Interviewer: What surface of the target does this binder cover?

Designer: A helical face of bacteriohemerythrin from Pseudomonadota, where a hydrophobic patch is bordered by charged side chains. Every structure and binding outcome here is a computed prediction, not a measurement.

Interviewer: The target sequence is: MADSDSIQWNDTMLTGVDEMDVQHHILVDTLIDANARLTDDANDPLFEQITRDLLAYAIYHFDTEEQLMMRYGYAAKAPEEAERHLNQHRRFSDRVVAMRNEARAGKPGSREALLTFLRDWLINHILTTDKELGRFVLSATAKP

The starting 72-residue minibinder is: PPYDRDILPRLFRKSVDIDPKFVVEFVQDRFEKGLVDEKDKEELKKYIKRLSKSNSPKSRKAAKELKRILNQ

Predicted structure:
Amino acid sequence: MADSDSIQWNDTMLTGVDEMDVQHHILVDTLIDANARLTDDANDPLFEQITRDLLAYAIYHFDTEEQLMMRYGYAAKAPEEAERHLNQHRRFSDRVVAMRNEARAGKPGSREALLTFLRDWLINHILTTDKELGRFVLSATAKP
Amino acid sequence: PPYDRDILPRLFRKSVDIDPKFVVEFVQDRFEKGLVDEKDKEELKKYIKRLSKSNSPKSRKAAKELKRILNQ
Repeated sequence: MADSDSIQWNDTMLTGVDEMDVQHHILVDTLIDANARLTDDANDPLFEQITRDLLAYAIYHFDTEEQLMMRYGYAAKAPEEAERHLNQHRRFSDRVVAMRNEARAGKPGSREALLTFLRDWLINHILTTDKELGRFVLSATAKP
Repeated sequence: PPYDRDILPRLFRKSVDIDPKFVVEFVQDRFEKGLVDEKDKEELKKYIKRLSKSNSPKSRKAAKELKRILNQ
């Protein structure tokens, strides 16, 4: 059992970039709601709806970050970081689609595995890779 | 979930990195909920055209599905 691993929005998740922080807060709240609503007795349509909507919002958010990368020239100035970040976005989307297919096929434990993956991956991405981008954006927009 | 109004245009922009079957699922759901406006339909038509020209049979199949959804 994980100790008090319920996700709560908190200031350690802030990147300092307003558009990212607003969307990160929405993602975290959506994850919390998904975990509360998708208990063992959740029906198949509810599970499909919630995980579909979560993936769609994550993709929406990734687009915001990729637009920030283009606006401030992230690929030119930090090419390895930019490539890693874009690859993470692609890998996440592919993995969630694959795990949704496993859940549809009735693989035992697949629903809990998908919800755990969504939570763990998104929180880690927000706390690490998105903070890297946030620091870059803040540096690019700061002026004395 | 708290989507902004432009979720469909954004999804279509990112579509090269996303399984087109997921895009079909999401679009179908938005039509069923009455959440597709005329601007969204215009963007969907552009996306269908792009998928129809793809070398991927999966993408061409998705284009046919999206055409059916758009016309029902």

The first trial makes the binder substitutions Pro2→Gly, Asp4→Ser, Arg10→Glu and Ile18→Val. What happens?

Designer: Predicted affinity decreases. The binder docks differently, losing its Arg10 salt bridge to target Asp63 and its Asp4 hydrogen bond to target Tyr60. Glutamate may be unwelcome near that aspartate, but its effect isn't isolated.

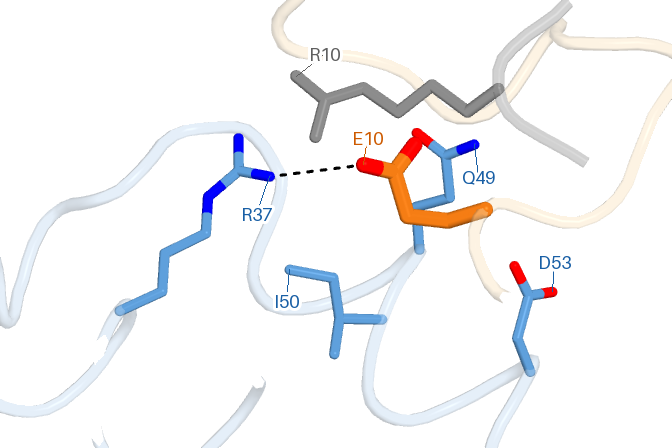
Arg10→Glu near target Arg37, Gln49 and Asp53, with the old binder overlaid on the new pose, the old side chain gray, the new orange and target residues blue. Throughout, dashed lines are the polar contacts of just the one model drawn; some don't hold up in repeat predictions, and the text doesn't count them.

Interviewer: What about Pro1→Thr, Tyr3→His and Asp6→Leu?

Designer: Computed binding goes down sharply. Binder Pro1 rests against target Thr30 and Asp53, and binder Tyr3 against target Asp53, Ala56 and Tyr57. Neither replacement keeps a stable contact, and the pose changes.

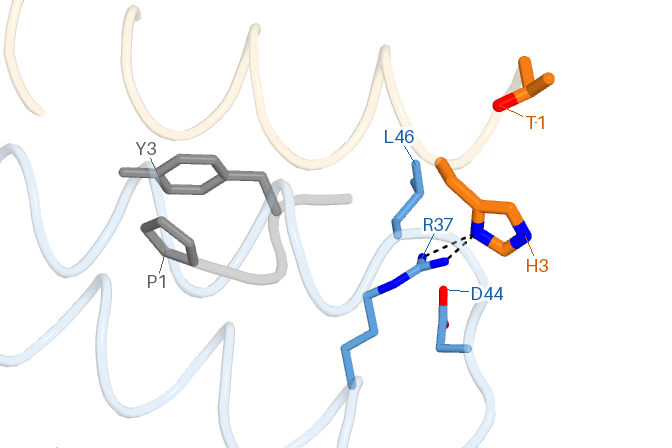
Tyr3→His and Pro1→Thr, overlaid in the new pose, with target Arg37, Asp44 and Leu46.

Interviewer: And Pro1→Gly, Leu8→Val, Arg13→Glu and Ser54→Asp?

Designer: Predicted affinity decreases. The pose again differs, without the binder's Pro1 contacts or its Arg13 salt bridge to target Asp63. The charge reversal plausibly contributes.

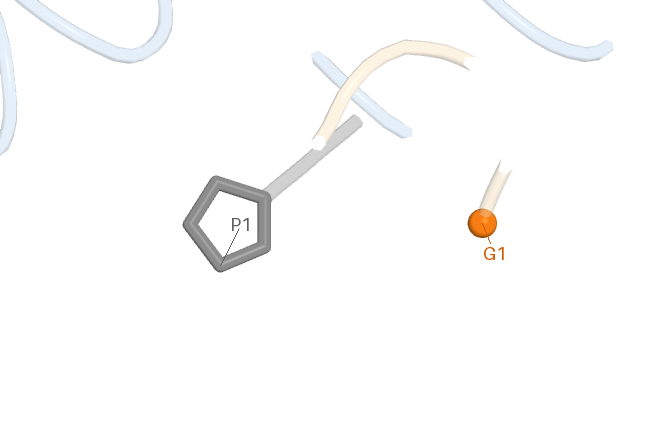
Pro1→Gly, with the old binder overlaid on the new pose.

Interviewer: What does Tyr3→Lys do alone?

Designer: Computed binding goes down steeply. The tyrosine hydrogen-bonds to target Asp53 and lies against Ala56 and Tyr57, whereas lysine only grazes target Tyr60. A flexible chain apparently cannot stand in for the ring.

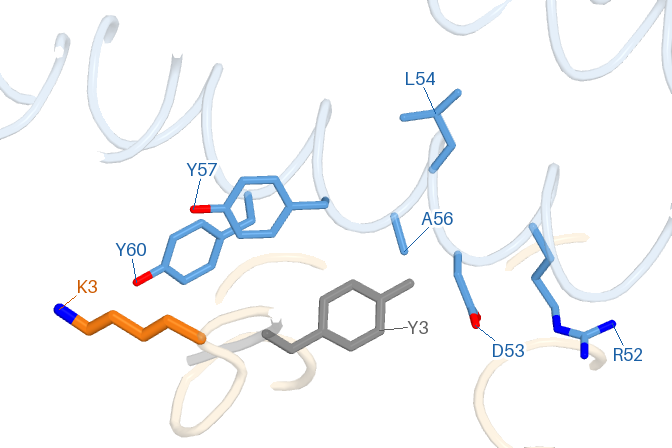
Tyr3→Lys with target Asp53, Ala56, Tyr57 and Tyr60.

Interviewer: Next come Arg10→Gly, Lys21→Glu and Phe26→Tyr.

Designer: Predicted affinity increases, so this becomes the incumbent, the design that later trials build on. Glycine gives up arginine's bonds to target Tyr60, Asp63 and Thr64, while binder Arg13 settles against target Asp63 and Gln67. Binder Tyr26 keeps the packing against target Arg52 and Ala56, and binder Glu21 makes no lasting contact. The contacts don't clearly explain the gain.

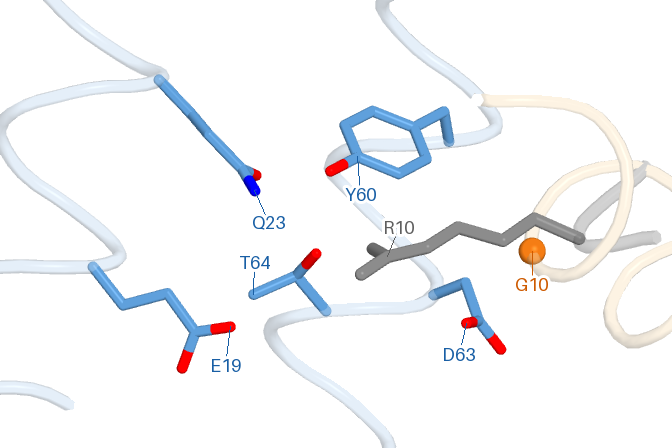
Arg10→Gly with target Tyr60, Asp63 and Thr64.

Interviewer: How does Phe22→Thr fare?

Designer: Computed binding goes down. The ring spans target Arg52, Leu55, Ala56 and Ile59. Threonine retains Leu55 and hydrogen-bonds to target Arg100, which seems poor compensation for the lost hydrophobic cover.

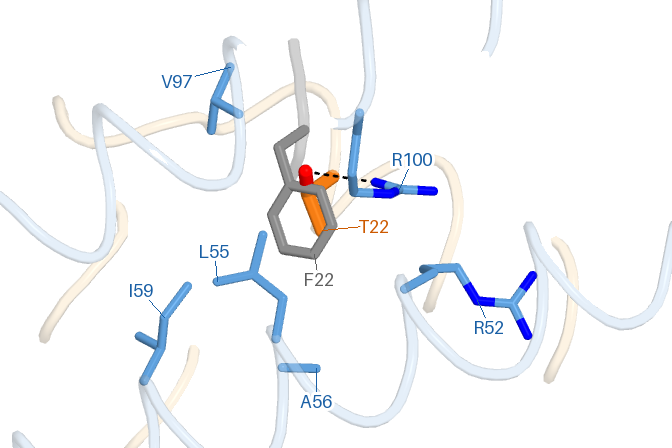
Phe22→Thr with target Arg52, Leu55, Ala56, Ile59 and Arg100.

Interviewer: And Gly10→Tyr?

Designer: Predicted affinity decreases. Tyrosine meets target Tyr60, but binder Arg13 loses target Gln67, and binder Lys14 stops packing against target Ile59 and Glu66. Bulk here may unsettle its neighbours.

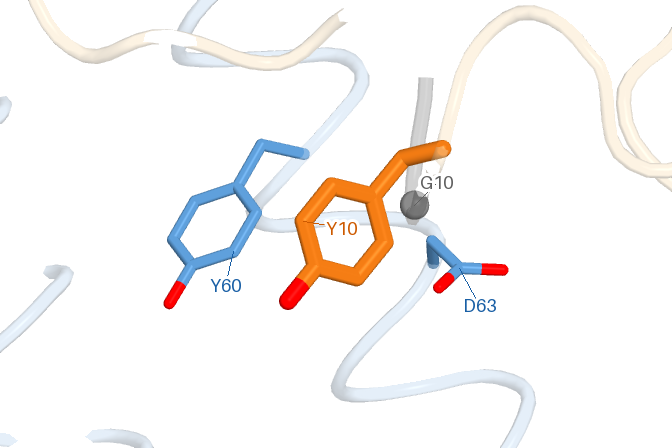
Gly10→Tyr with target Tyr60 and Asp63.

Interviewer: What follows from Tyr3→Val, Arg13→Lys, Lys14→Tyr and Lys33→Tyr?

Designer: A large decrease in predicted affinity. In the incumbent, binder Arg13 and Lys14 pair with target Asp63 and Glu66, and binder Tyr3 provides packing. The variant cannot be placed reliably, so which loss matters is unclear.

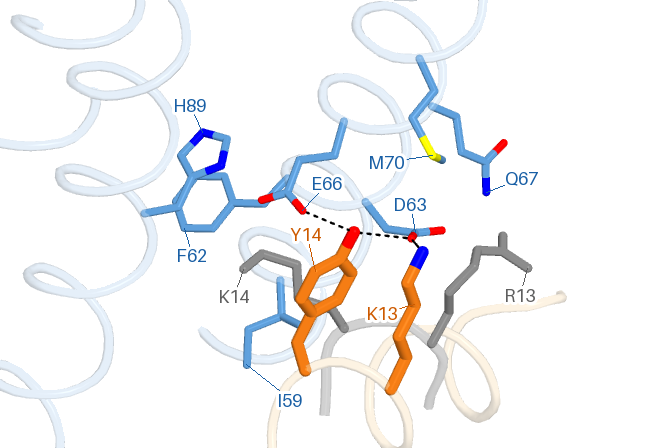
Lys14→Tyr and Arg13→Lys with target Ile59, Asp63, Glu66 and Gln67.

Interviewer: How about Asp6→Gln, Leu8→Met and Ile18→Val?

Designer: Computed binding is essentially unchanged, and the incumbent stays. The shorter valine loses target Ile59, while binder Leu11 gains target Ala56. Binder position 6 still just brushes target Tyr60, and position 8 stays off the interface.

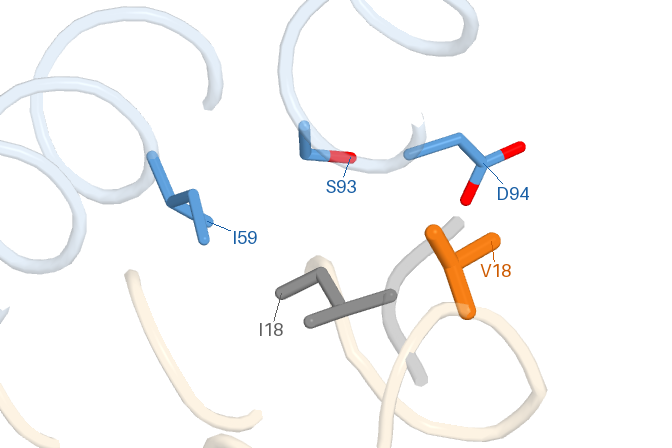
Ile18→Val with target Ile59, Ser93 and Asp94.

Interviewer: And Asp6→Asn, Asp17→Glu and Glu25→Leu?

Designer: Predicted affinity decreases greatly. Binder Glu25 forms salt bridges with target Arg52, Arg100 and Arg104. Leucine cannot, and lies against target Tyr60 in a shifted pose. Losing that charge is a likely cause, though the substitutions come together.

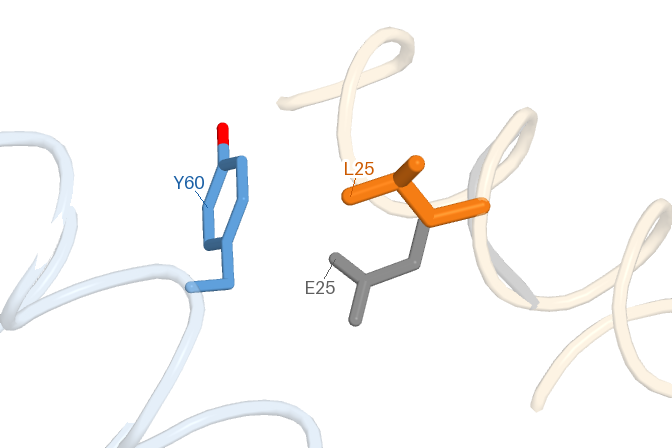
Glu25→Leu, overlaid in the new pose, with target Tyr60.

Interviewer: The next trial combines Asp17→Asn, Asp19→Ser, Glu25→Gly and Lys33→Arg.

Designer: Computed binding goes far down, and no dependable pose emerges. Glycine offers the target's arginine cluster no partner, and every substitution makes the binder more positive, which probably suits that region poorly.

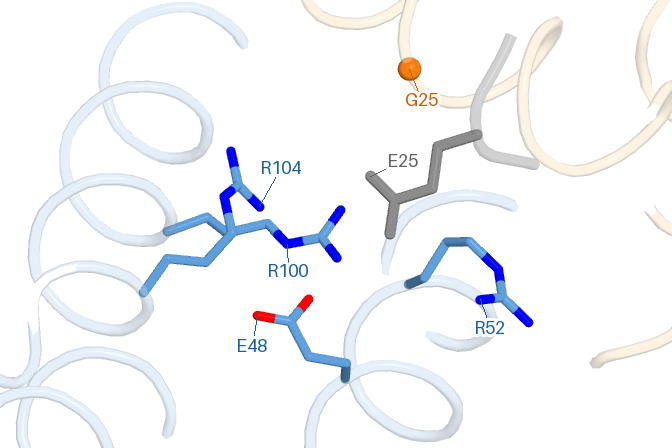
Glu25→Gly with target Glu48, Arg52, Arg100 and Arg104.

Interviewer: What about Leu11→Val, Asp19→Pro, Tyr47→Leu and Lys49→Asp?

Designer: Computed binding goes up, and all four carry forward. Where aspartate touches target Val97, proline also reaches Ser93 and Asp94, and it may stiffen the binder's loop. Binder Glu21 now meets target Val97 too. Binder Val11 touches target Ile59 more lightly than leucine does, and binder positions 47 and 49 lie outside the interface.

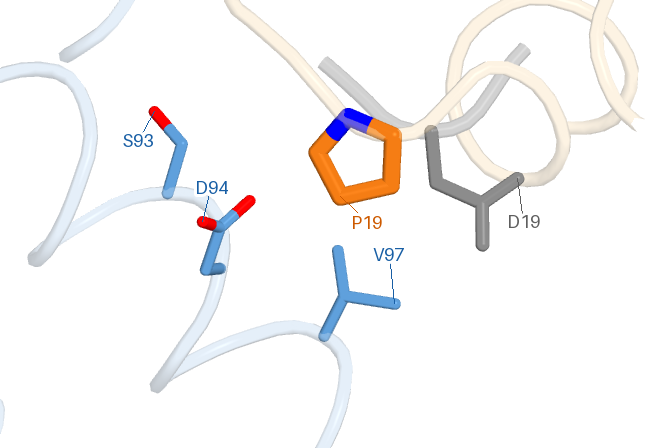
Asp19→Pro with target Ser93, Asp94 and Val97.

Interviewer: Then Arg5→Glu, Gly10→Trp and Arg13→Lys?

Designer: Predicted affinity decreases sharply. Tryptophan lies across target Ile59, Tyr60 and Asp63 and hydrogen-bonds to the aspartate, but the salt bridges from binder positions 13 and 14 disappear. As with tyrosine, a large ring may gain contacts at its neighbours' expense, though Arg13 is also replaced here.

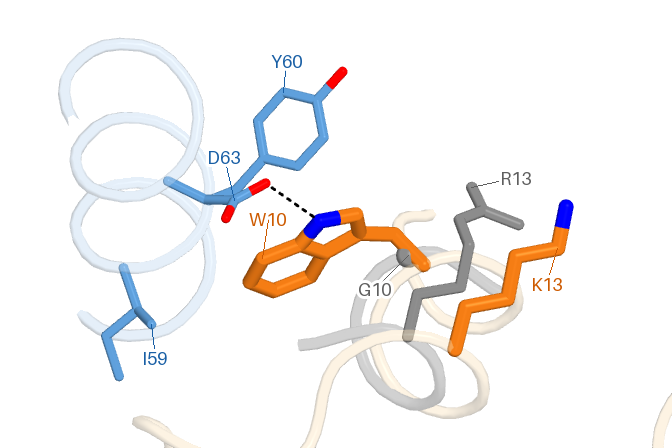
Gly10→Trp and Arg13→Lys, overlaid in the new pose, with target Ile59, Tyr60 and Asp63.

Interviewer: What does the reversal Leu47→Tyr do?

Designer: Computed binding goes down, so leucine appears to contribute to the incumbent. Neither side chain holds a target contact, yet with tyrosine, binder Ile7, Arg13 and Lys14 lose some packing while other contacts form. The effect is presumably indirect, perhaps through the arrangement of the binder's helices.

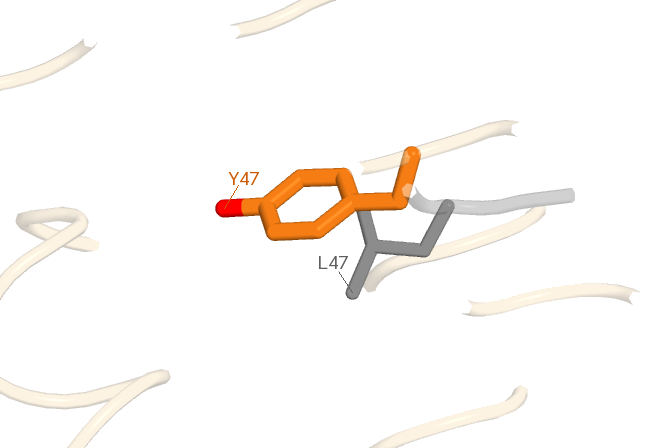
Leu47→Tyr, with no target residue near enough to show.

Interviewer: And Phe22→Leu?

Designer: Predicted affinity decreases by a wide margin. Leucine keeps target Leu55, Ile59 and Val97 but misses Arg52 and Ala56. Taken with threonine, this suggests that the site needs the ring's breadth as well as hydrophobicity.

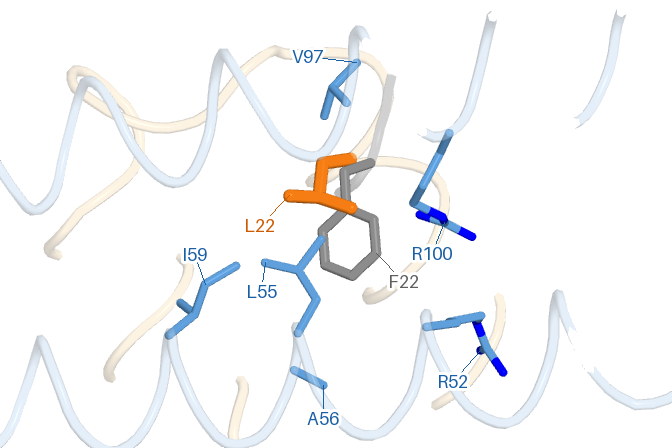
Phe22→Leu with target Arg52, Leu55, Ala56, Ile59 and Val97.

Interviewer: How do Gly10→Glu, Glu21→Ile, Glu25→Asp and Lys33→Gln fare?

Designer: Computed binding goes down heavily, and the pose is too uncertain to read. Isoleucine cannot make binder Glu21's hydrogen bond to target Asn101, aspartate may fall short of the target's arginines, and binder Glu10 may repel target Asp63. The trial doesn't separate these possibilities.

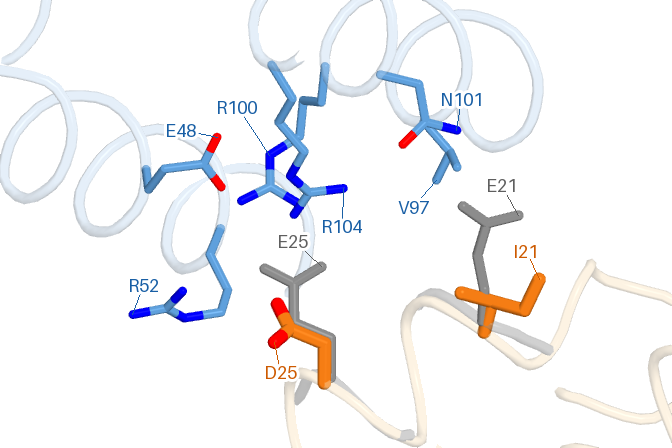
Glu25→Asp and Glu21→Ile, overlaid on the earlier pose, with target Arg52, Val97, Arg100, Asn101 and Arg104.

Interviewer: What about Asp6→Gln by itself?

Designer: Predicted affinity increases, and the substitution is kept. Aspartate has no stable contact, whereas glutamine lies against target Tyr60, and binder Pro1 gains target Thr30, Asp53 and Tyr57. A longer, neutral side chain may suit that ring, but context seems to matter: glutamine brings no net gain earlier, with other substitutions on a different incumbent.

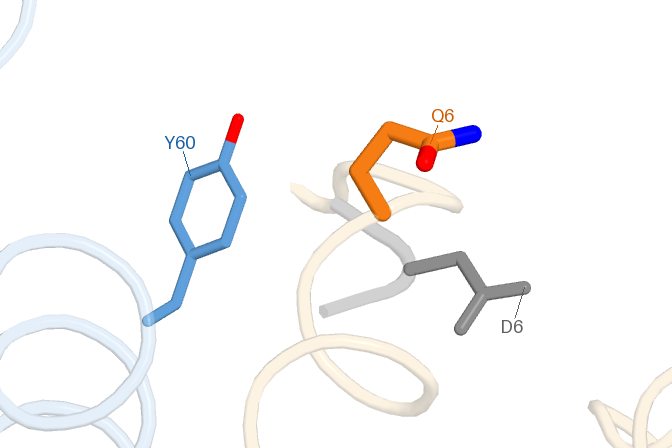
Asp6→Gln, overlaid in the new pose, with target Tyr60.

Interviewer: Which design is best overall?

Designer: This last one, with predicted affinity far above the start. It carries Asp6→Gln, Arg10→Gly, Leu11→Val, Asp19→Pro, Lys21→Glu, Phe26→Tyr, Tyr47→Leu and Lys49→Asp.

Its sequence is: PPYDRQILPGVFRKSVDIPPEFVVEYVQDRFEKGLVDEKDKEELKKLIDRLSKSNSPKSRKAAKELKRILNQ

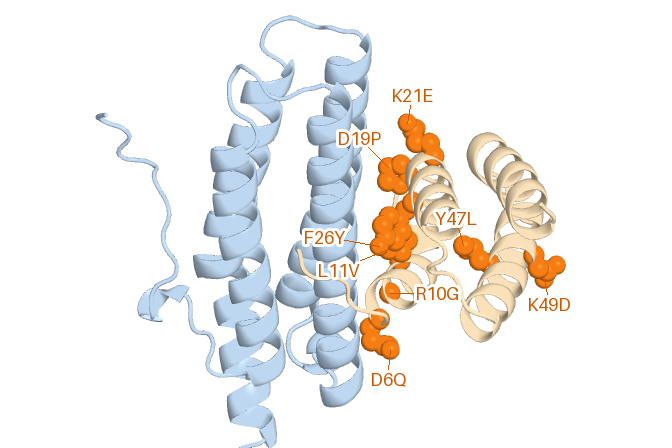
The final complex, with the target pale blue, the binder pale orange and side chains that differ from the start as orange spheres.

Interviewer: So what does this target want from a binder?

Designer: The predictions favor an aromatic centre flanked by complementary charges. Binder Phe22 covers the patch around target Leu55, Ala56 and Ile59. On one side, binder Glu25 meets target Arg52, Arg100 and Arg104. On the other, binder Arg13 and Lys14 pair with target Asp63 and Glu66. The evidence for those charges comes from combined substitutions.

Single substitutions support the binder's Phe22, Gln6 and Leu47, and glycine over tyrosine at position 10. Its Pro19 and Glu21 fit around target Val97, though neither is tested alone. Binder Tyr3 matters in the starting design, but is not among the final contacts.

The predictions argue against shrinking binder Phe22, putting lysine at position 3 or a bulky ring at 10, and disturbing the charged residues at 13, 14 and 25. A new contact seems to help little if it displaces those around it.